Nanobody design against large ribosomal subunit protein uL22

The target, large ribosomal subunit protein uL22: MTVVTRRRHLDQSKTAYAKAAALKTSPQKLGLVVDLIKGMDINQAFMQLQFSKKRIAREVSKVLNSAVSNAENNHNLDIDRLFVSEVLVGKAFTLKRFHARARGRAGKIFKPFSKMTIFVSERG

The starting nanobody, numbered sequentially along its chain: EVQLVESGGGLVQPGGSLRLSCAASGFYFFPRIMSWVRQAPGKGLEWVATIDVVLDEIYYVDSVKGRFTISRDNAKKSLYLQMNSLRAEDTAVYYCARLRIVTNPEYFLEKIDHRGQGTLVTVSS

Predicted structure:
């Protein structure tokens, strides 16, 4: 039983995926970038990420590239028929940092990290 | 109907320059890793340069570093090789090649899945 088998419409024989365990961004910010590419052919998805002004888009592009590499090299899928079939985003962890403050107690800074899985599937 | 069509080869004197072009059609051009490879008369195929726009990486064989520049125009689906300070040993048929996804330069020749017919570059006095 794998995460892929929980997707009700994904054909495992035509689907590959890649994971990122710790992306330095909040799940909400990551979700905004991810929503741009869901359902797109991978050509359009890469182009959207290339032109995105969001810092995390480059990391999303790297994960997408890994998913496409898995599709081509390990599943022998046709890149020209691939689309982003699903993206899962979740909270990974939050780091707590302390900054000294003049005349006061140390300030706390929280740095959220997210996890993500990108699925790519061959159309039709 | 994947097609790669090279142009821009010719006869040039040592120290001269040429710009090679490759027109691509029949596939999603943007996400593909693209290379120039060459074959000198009587020799095997040699990898020259690779561009991977997804990872922002460009690679050159040591013998051409500083002299050759690979580039691409995704809107025109075109790959280019600017060749400066040409030497006699650069004489070869130059091929535009599409690669399967690969990150290790040792495998760039192995991972070629399509190449064009080539364009001849002759560097001679």
């Amino acid at each position: 039983m794998t995460v892929v088998t929980r997707r009700r419409h994904l054909d495992q024989s035509k689907t590959a995926y890649a994971k990122a365990a710790a992306l330095k961004t909040s799940p909400q910010k990551l979700g905004l970038v991810v929503d741009l590419i869901k359902g797109m052919d991978i050509n359009q998805a890469f182009m959207q990420l290339q032109f995105s002004k969001k810092r995390i888009a480059r990391e999303v592009s790297k994960v997408l590239n890994s998913a496409v590499s898995n599709a081509e090299n390990n599943h022998n899928l046709d890149i020209d028929r691939l689309f982003v079939s699903e993206v899962l985003v979740g909270k990974a962890f939050t780091l707590k940092r302390f900054h000294a403050r003049a005349r006061g107690r140390a300030g706390k800074i929280f740095k959220p990290f997210s996890k993500m899985t990108i699925f790519v599937s061959e159309r039709g | 109907e994947v097609q790669l069509v090279e142009s821009g080869g010719g006869l040039v004197q040592p120290g001269g320059s040429l710009r090679l072009s490759c027109a691509a059609s029949g596939f999603y051009f943007f996400p593909r890793i693209m290379s120039w490879v060459r074959q000198a008369p009587g020799k095997g195929l040699e990898w020259v340069a690779t561009i991977d726009v997804v990872l922002d990486e460009i690679y050159y064989v040591d013998s051409v570093k500083g002299r050759f520049t690979i580039s691409r125009d995704n809107a025109k689906k075109s790959l280019y090789l600017q060749m400066n300070s040409l030497r006699a040993e650069d004489t070869a048929v130059y091929y535009c090649a599409r690669l399967r996804i690969v990150t290790n330069p040792e495998y760039f020749l192995e991972k070629i899945d399509h190449r064009g017919q080539g364009t001849l570059v002759t560097v001679s006095s």

All structures and outcomes here were computed predictions, and no binding was measured.

The first mutant changed binder Ile101 to Leu in CDR3. The isoleucine lay against target Val68, Ser69 and Ile79, and its backbone hydrogen-bonded to Glu72 and Asn73. The modelled interaction became far weaker, and the starting design remained the current lead. No reliable pose emerged. Since the two residues are isomers, the site seemed sensitive to side-chain shape.

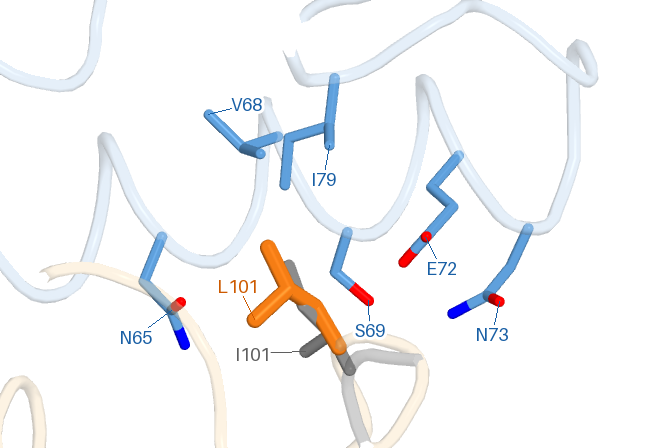
Ile101 to Leu, with the old side chain gray, the new one orange, and target Asn65, Val68, Ser69, Glu72, Asn73 and Ile79 blue. Only one of the repeated predictions is pictured each time, with dashes for its possible hydrogen bonds; some don't hold up in repeat predictions, and the text doesn't count them.

Next came Asp56 to Trp in the binder's CDR2, where the aspartate only grazed target Arg58. The calculation favored this replacement, and the mutant became the current lead. Trp56 rested against target Gln50 and Arg58, although binder Tyr28 lost a hydrogen bond to the backbone of target Asp80. The broad indole probably helped by covering surface that the short aspartate could not reach.

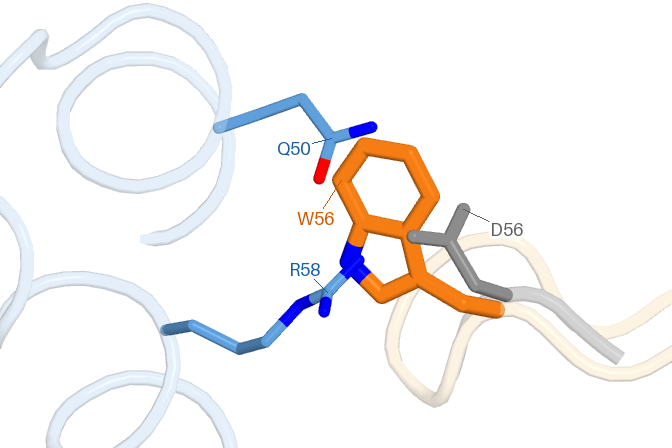
Asp56 to Trp, beside target Gln50 and Arg58.

The third mutant combined Tyr28 to Ile, Phe30 to Gly, Val54 to Leu and Ile101 to Glu. In CDR1, Tyr28 touched target Asp41, Asn43 and Asp80, while Phe30 covered target Phe46, Met47 and Gln50. Val54 in CDR2 met target Phe46 and Asn65, and Ile101 sat by target Val68. The combination was predicted to be strongly deleterious and was dropped. Its placement was uncertain; losing the Phe30 ring may have mattered, but no replacement could be singled out.

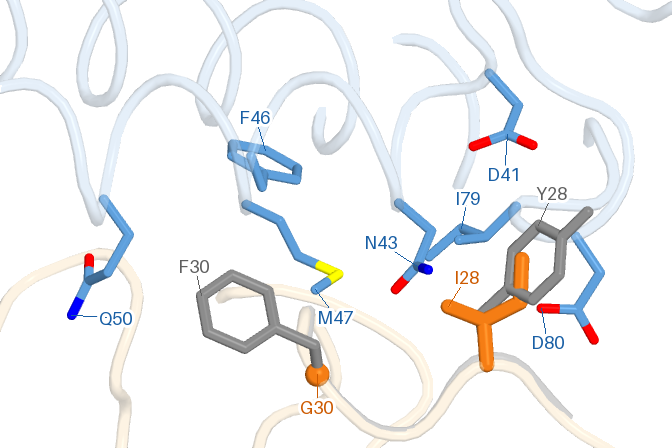
Tyr28 to Ile and Phe30 to Gly, overlaid on the earlier pose, with target Asp41, Asn43, Phe46, Met47, Gln50 and Asp80.

Binder Tyr28 to Ala was tried alone. The tyrosine hydrogen-bonded to target Asp41, leaned on Asn43 and Asp80, and bonded to Asp80 through its own backbone. This mutant was inferior by the score and was set aside. Ala28 only brushed target Asn43 and Asp80, and binder Pro31 lost contact with target Ile42. A methyl group was probably too short to engage this polar patch.

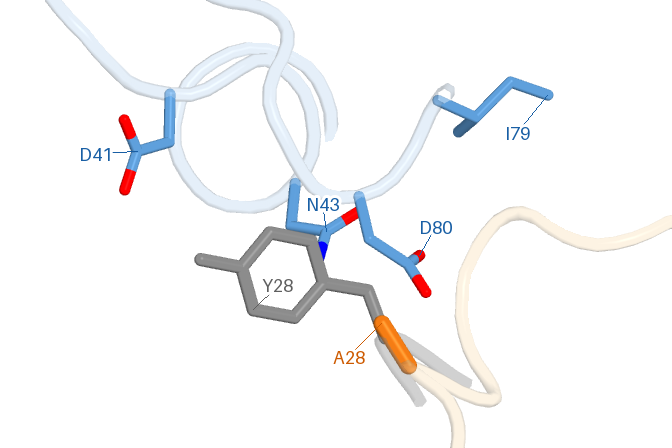
Tyr28 to Ala, near target Asp41, Asn43, Ile79 and Asp80.

Ile101 to Tyr revisited the binder residue seated against target Val68, Ser69 and Ile79. The calculation strongly disfavored it, and isoleucine stayed. No dependable contacts could be assigned, though a rigid aromatic ring may have been hard to fit while the loop kept its backbone bonds to target Glu72 and Asn73.

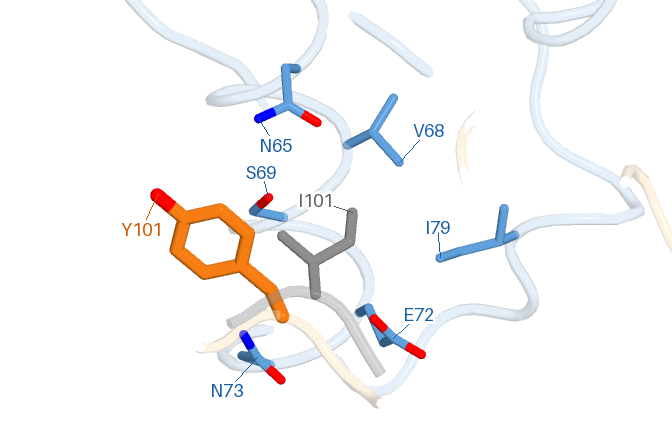
Ile101 to Tyr, among target Asn65, Val68, Ser69, Glu72, Asn73 and Ile79.

One position earlier in CDR3 came Arg100 to Gln. The arginine lay along target Glu72 and hydrogen-bonded to its backbone. A much weaker modelled interaction resulted, leaving the current lead unchanged. The binder had no well-defined pose. Glutamine can donate hydrogen bonds, so the likelier shortcomings were its shorter reach and lack of positive charge beside the glutamate.

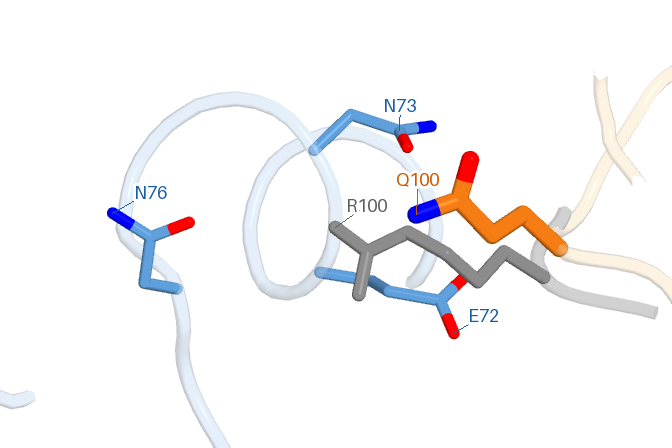
Arg100 to Gln, with target Glu72, Asn73 and Asn76.

The next replacement was Phe27 to Ile, at a CDR1 position that made only glancing contact with target Asp80. It proved far inferior by the score and was not kept. The complex could not be placed reliably, which so slight a contact did not explain. The ring may instead have supported the shape of its own loop.

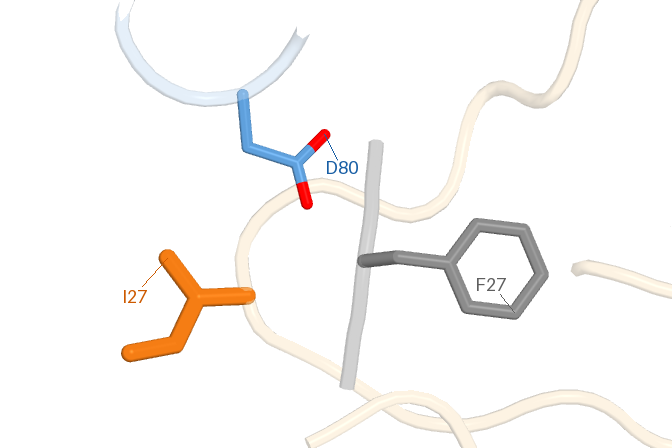
Phe27 to Ile, overlaid on the earlier pose, near target Asp80.

Also in CDR1, Pro31 to Asn altered a residue nestled against target Ile42 and Phe46. The change was predicted to be highly deleterious, so proline was retained. No trustworthy pose was found. Asparagine would both loosen the backbone and put a polar amide against nonpolar side chains, and either could have contributed.

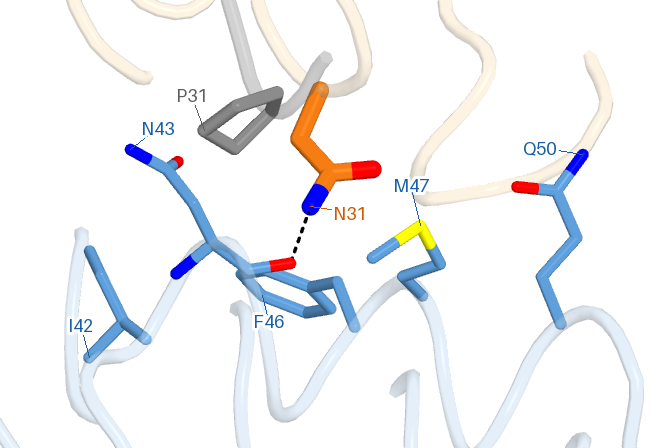
Pro31 to Asn, facing target Ile42, Asn43, Phe46, Met47 and Gln50.

Tyr28 to Lys exchanged the binder ring that hydrogen-bonded to target Asp41 and rested on Asn43 and Asp80. The modelled interaction grew stronger, making this the current lead, with Trp56 carried along. Lys28 formed a salt bridge with target Asp41, still lay against Asn43 and Asp80, and hydrogen-bonded to the Asp80 backbone. Binder Pro31 also gained contact with target Asn43. Lysine apparently supplied the reach that alanine lacked, plus a charge suited to the aspartates.

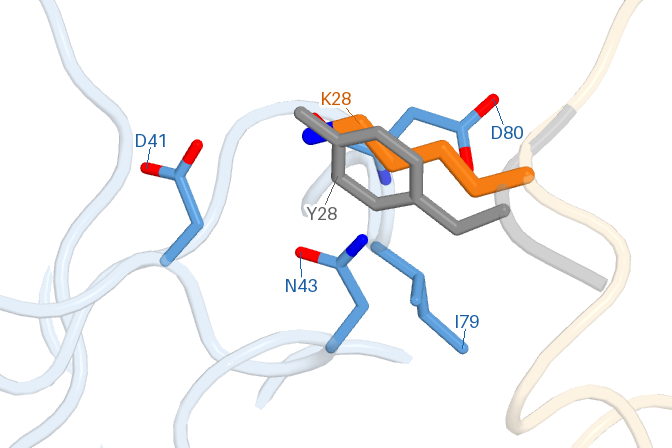
Tyr28 to Lys, near target Asp41, Asn43, Ile79 and Asp80.

The following mutant carried Phe27 to Arg, Lys28 to Arg, Leu55 to Ser and Lys111 to Leu. Phe27 skimmed target Asp80, Lys28 paired with target Asp41, Leu55 in CDR2 leaned on target Lys62, and Lys111 in CDR3 just reached target Asn73. The set was heavily disfavored by the calculation and discarded. With no credible pose and changes in every binding loop, the cause remained unresolved.

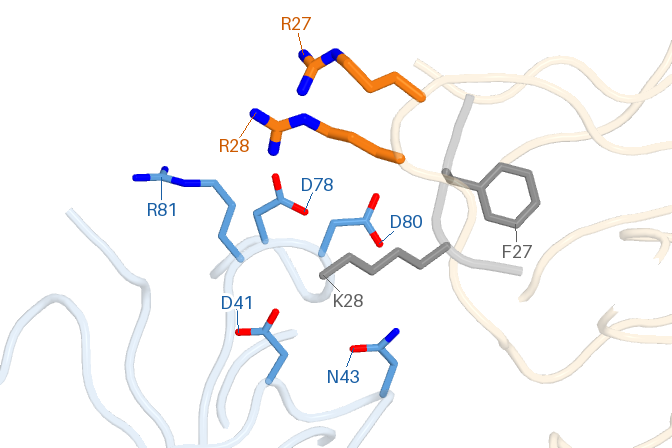
Lys28 to Arg and Phe27 to Arg, overlaid on the earlier pose, with target Asp41, Asn43, Asp78, Asp80 and Arg81.

Binder Ile101 to Asn put an amide where the isoleucine touched target Val68, Ser69 and Ile79. It was predicted to be roughly neutral, and the current lead kept isoleucine. Asn101 gave up target Val68 and Ile79, stayed against Ser69, preserved its backbone bonds to Glu72 and Asn73, and gained a hydrogen bond to Asn65. That bond plausibly offset the lost packing, suggesting that fit mattered more here than hydrophobicity.

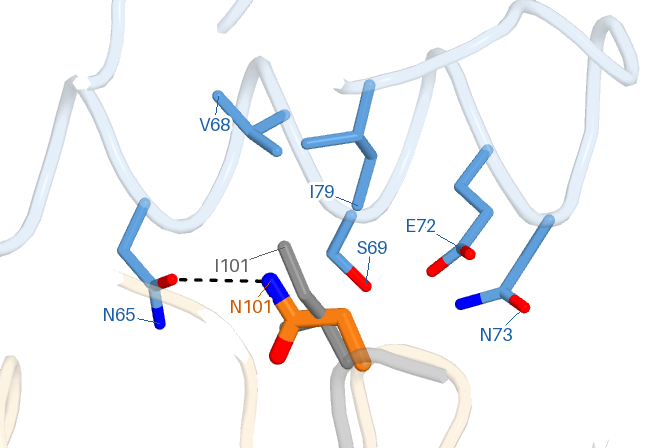
Ile101 to Asn, among target Asn65, Val68, Ser69, Glu72, Asn73 and Ile79.

Phe30 to Met, Pro31 to Leu, Arg32 to Tyr and Ile101 to Glu were then made together. Binder Phe30 and Pro31 covered the patch around target Phe46. Arg32 in CDR1 formed salt bridges with target Glu72 and Asp80 and, like binder Ile101, touched target Ile79. The modelled interaction weakened sharply, and nothing was carried forward. The pose was unreliable. Removing a positive charge and adding a negative one near acidic residues was a plausible cause, inseparable from the other changes.

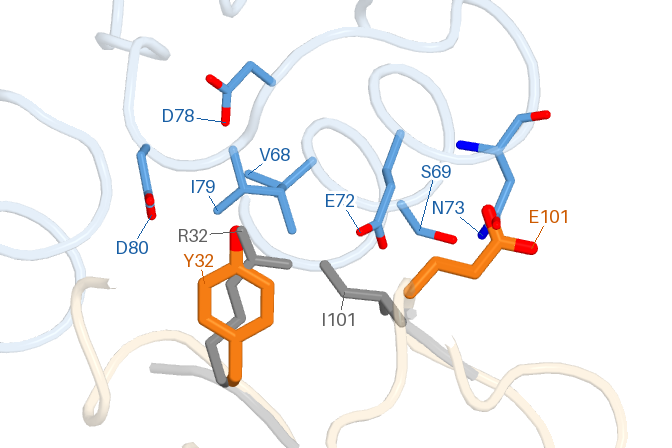
Ile101 to Glu and Arg32 to Tyr, overlaid on the earlier pose, with target Val68, Glu72, Asp78, Ile79 and Asp80.

Another mutant joined Phe30 to Tyr, Val53 to Tyr, Leu55 to Phe and Ile101 to Val. Phe30 lay on target Phe46, Met47 and Gln50, and the backbone of Val53 in CDR2 bonded to that same glutamine. Leu55 met target Lys62, and Ile101 met target Val68, Ser69 and Ile79. By the score this mutant was far inferior, and the current lead stood.

Binder Tyr30 gained a hydrogen bond to target Gln50 and Phe55 still touched target Lys62, but Tyr53 lost its backbone bond. Val101 lost target Val68, Ile79 and the bond to Asn73, while binder Pro31 parted from target Ile42. Together these losses probably outweighed the gain.

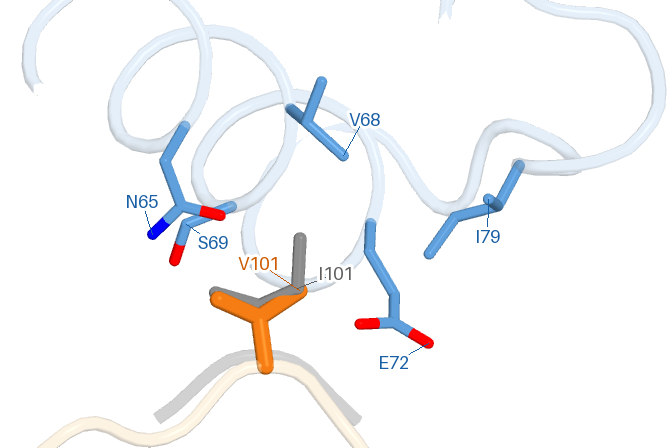
Ile101 to Val, among target Asn65, Val68, Ser69, Glu72 and Ile79.

The next set was Phe30 to Trp, Trp56 to Thr, Arg100 to Ser and Ile101 to Asn. Phe30 sat by target Phe46, Trp56 covered target Gln50 and Arg58, and both CDR3 residues hydrogen-bonded to target Glu72 and Asn73. The calculation strongly disfavored the set, which was abandoned. No convincing pose remained. Because Asn101 alone had been neutral, suspicion fell on the other replacements, including another loss of Arg100.

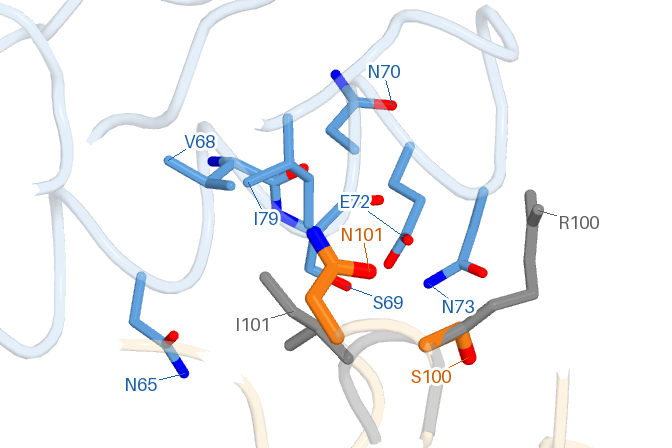
Ile101 to Asn and Arg100 to Ser, overlaid on the earlier pose, with target Asn65, Val68, Ser69, Glu72, Asn73 and Ile79.

Lys111 to Tyr changed a CDR3 residue that only lightly touched target Asn73. The effect was predicted to be severely deleterious, and lysine stayed. The binder's position became uncertain, a result the old contact did not account for. Lysine may have contributed through its charge or the conformation of the loop.

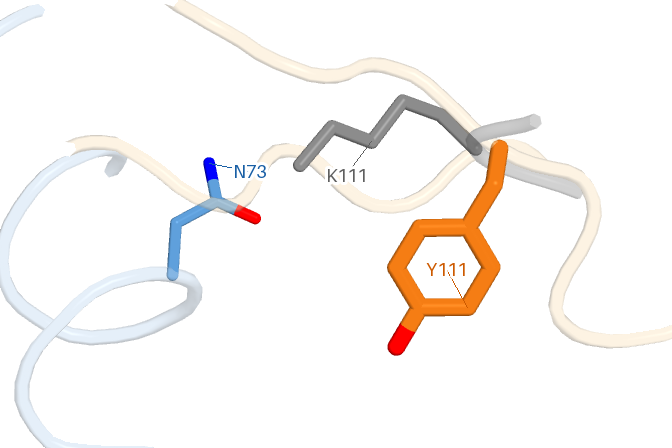
Lys111 to Tyr, overlaid on the earlier pose, beside target Asn73.

A further mutant combined Lys28 to Tyr, Leu55 to Gln, Ile101 to Arg and Thr103 to Lys. Lys28 had its salt bridge with target Asp41, Leu55 touched target Lys62, Ile101 lay on target Val68, Ser69 and Ile79, and Thr103 in CDR3 had no consistent partner. The combination was predicted to be beneficial and became the current lead.

Binder Arg101 kept the isoleucine's contacts and added a hydrogen bond to target Asn65. Gln55 bonded to the backbone of target Ser61 and lay against Asn65, which binder Lys103 only grazed. The restored Tyr28 touched target Asn43 and Asp80 without bonding to Asp41. Elsewhere, binder Arg32 gained a salt bridge with target Asp78, and binder Val54 and Trp56 reached target Ser61, although Pro31 lost target Ile42 and Val54 lost target Asn65. The wider polar network probably explained the improvement, but no single replacement could be credited.

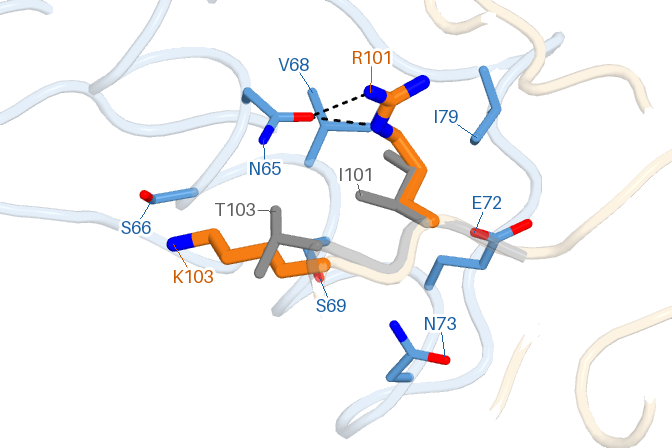
Ile101 to Arg and Thr103 to Lys, with target Asn65, Ser66, Val68, Ser69, Glu72, Asn73 and Ile79.

This mutant was the best overall, far superior to the start by the score and with a confidently predicted interface. Its net replacements were Leu55 to Gln, Asp56 to Trp, Ile101 to Arg and Thr103 to Lys.

The final sequence: EVQLVESGGGLVQPGGSLRLSCAASGFYFFPRIMSWVRQAPGKGLEWVATIDVVQWEIYYVDSVKGRFTISRDNAKKSLYLQMNSLRAEDTAVYYCARLRRVKNPEYFLEKIDHRGQGTLVTVSS

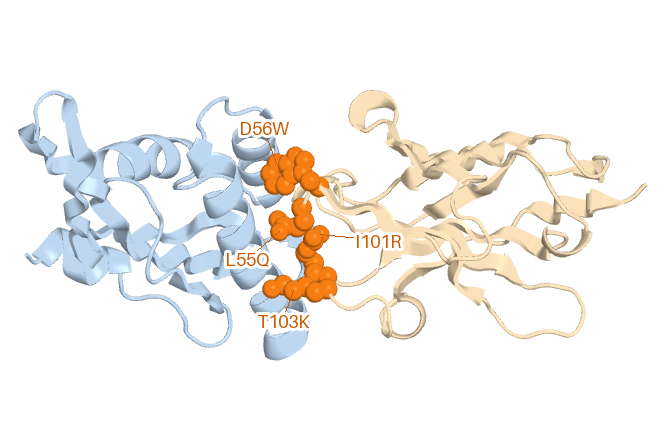
The final complex, with the target pale blue, the binder pale orange and side chains that differ from the start as orange spheres.

The predictions favored a binder that covered target Phe46 with nonpolar side chains, here Phe30, Pro31 and Val54, and laid a large aromatic, Trp56, across target Gln50 and Arg58. They also favored positive charge, from binder Arg32 and Arg100, facing the acidic stretch of target Glu72, Asp78 and Asp80. Binder position 28 suited a long side chain with a polar tip, lysine beating tyrosine in the direct comparison. Position 101 accepted isoleucine, asparagine or, in combination, arginine, all of which kept the backbone bonds to target Glu72 and Asn73. Binder Gln55 and Lys103 had support only within that combination.

The calculation disfavored leucine or tyrosine at binder position 101, alanine at 28, asparagine at 31 and glutamine at 100, along with both combinations containing Glu101. It also heavily penalized Phe27 to Ile and Lys111 to Tyr, so sparse contact with the target did not make a binder residue safe to replace.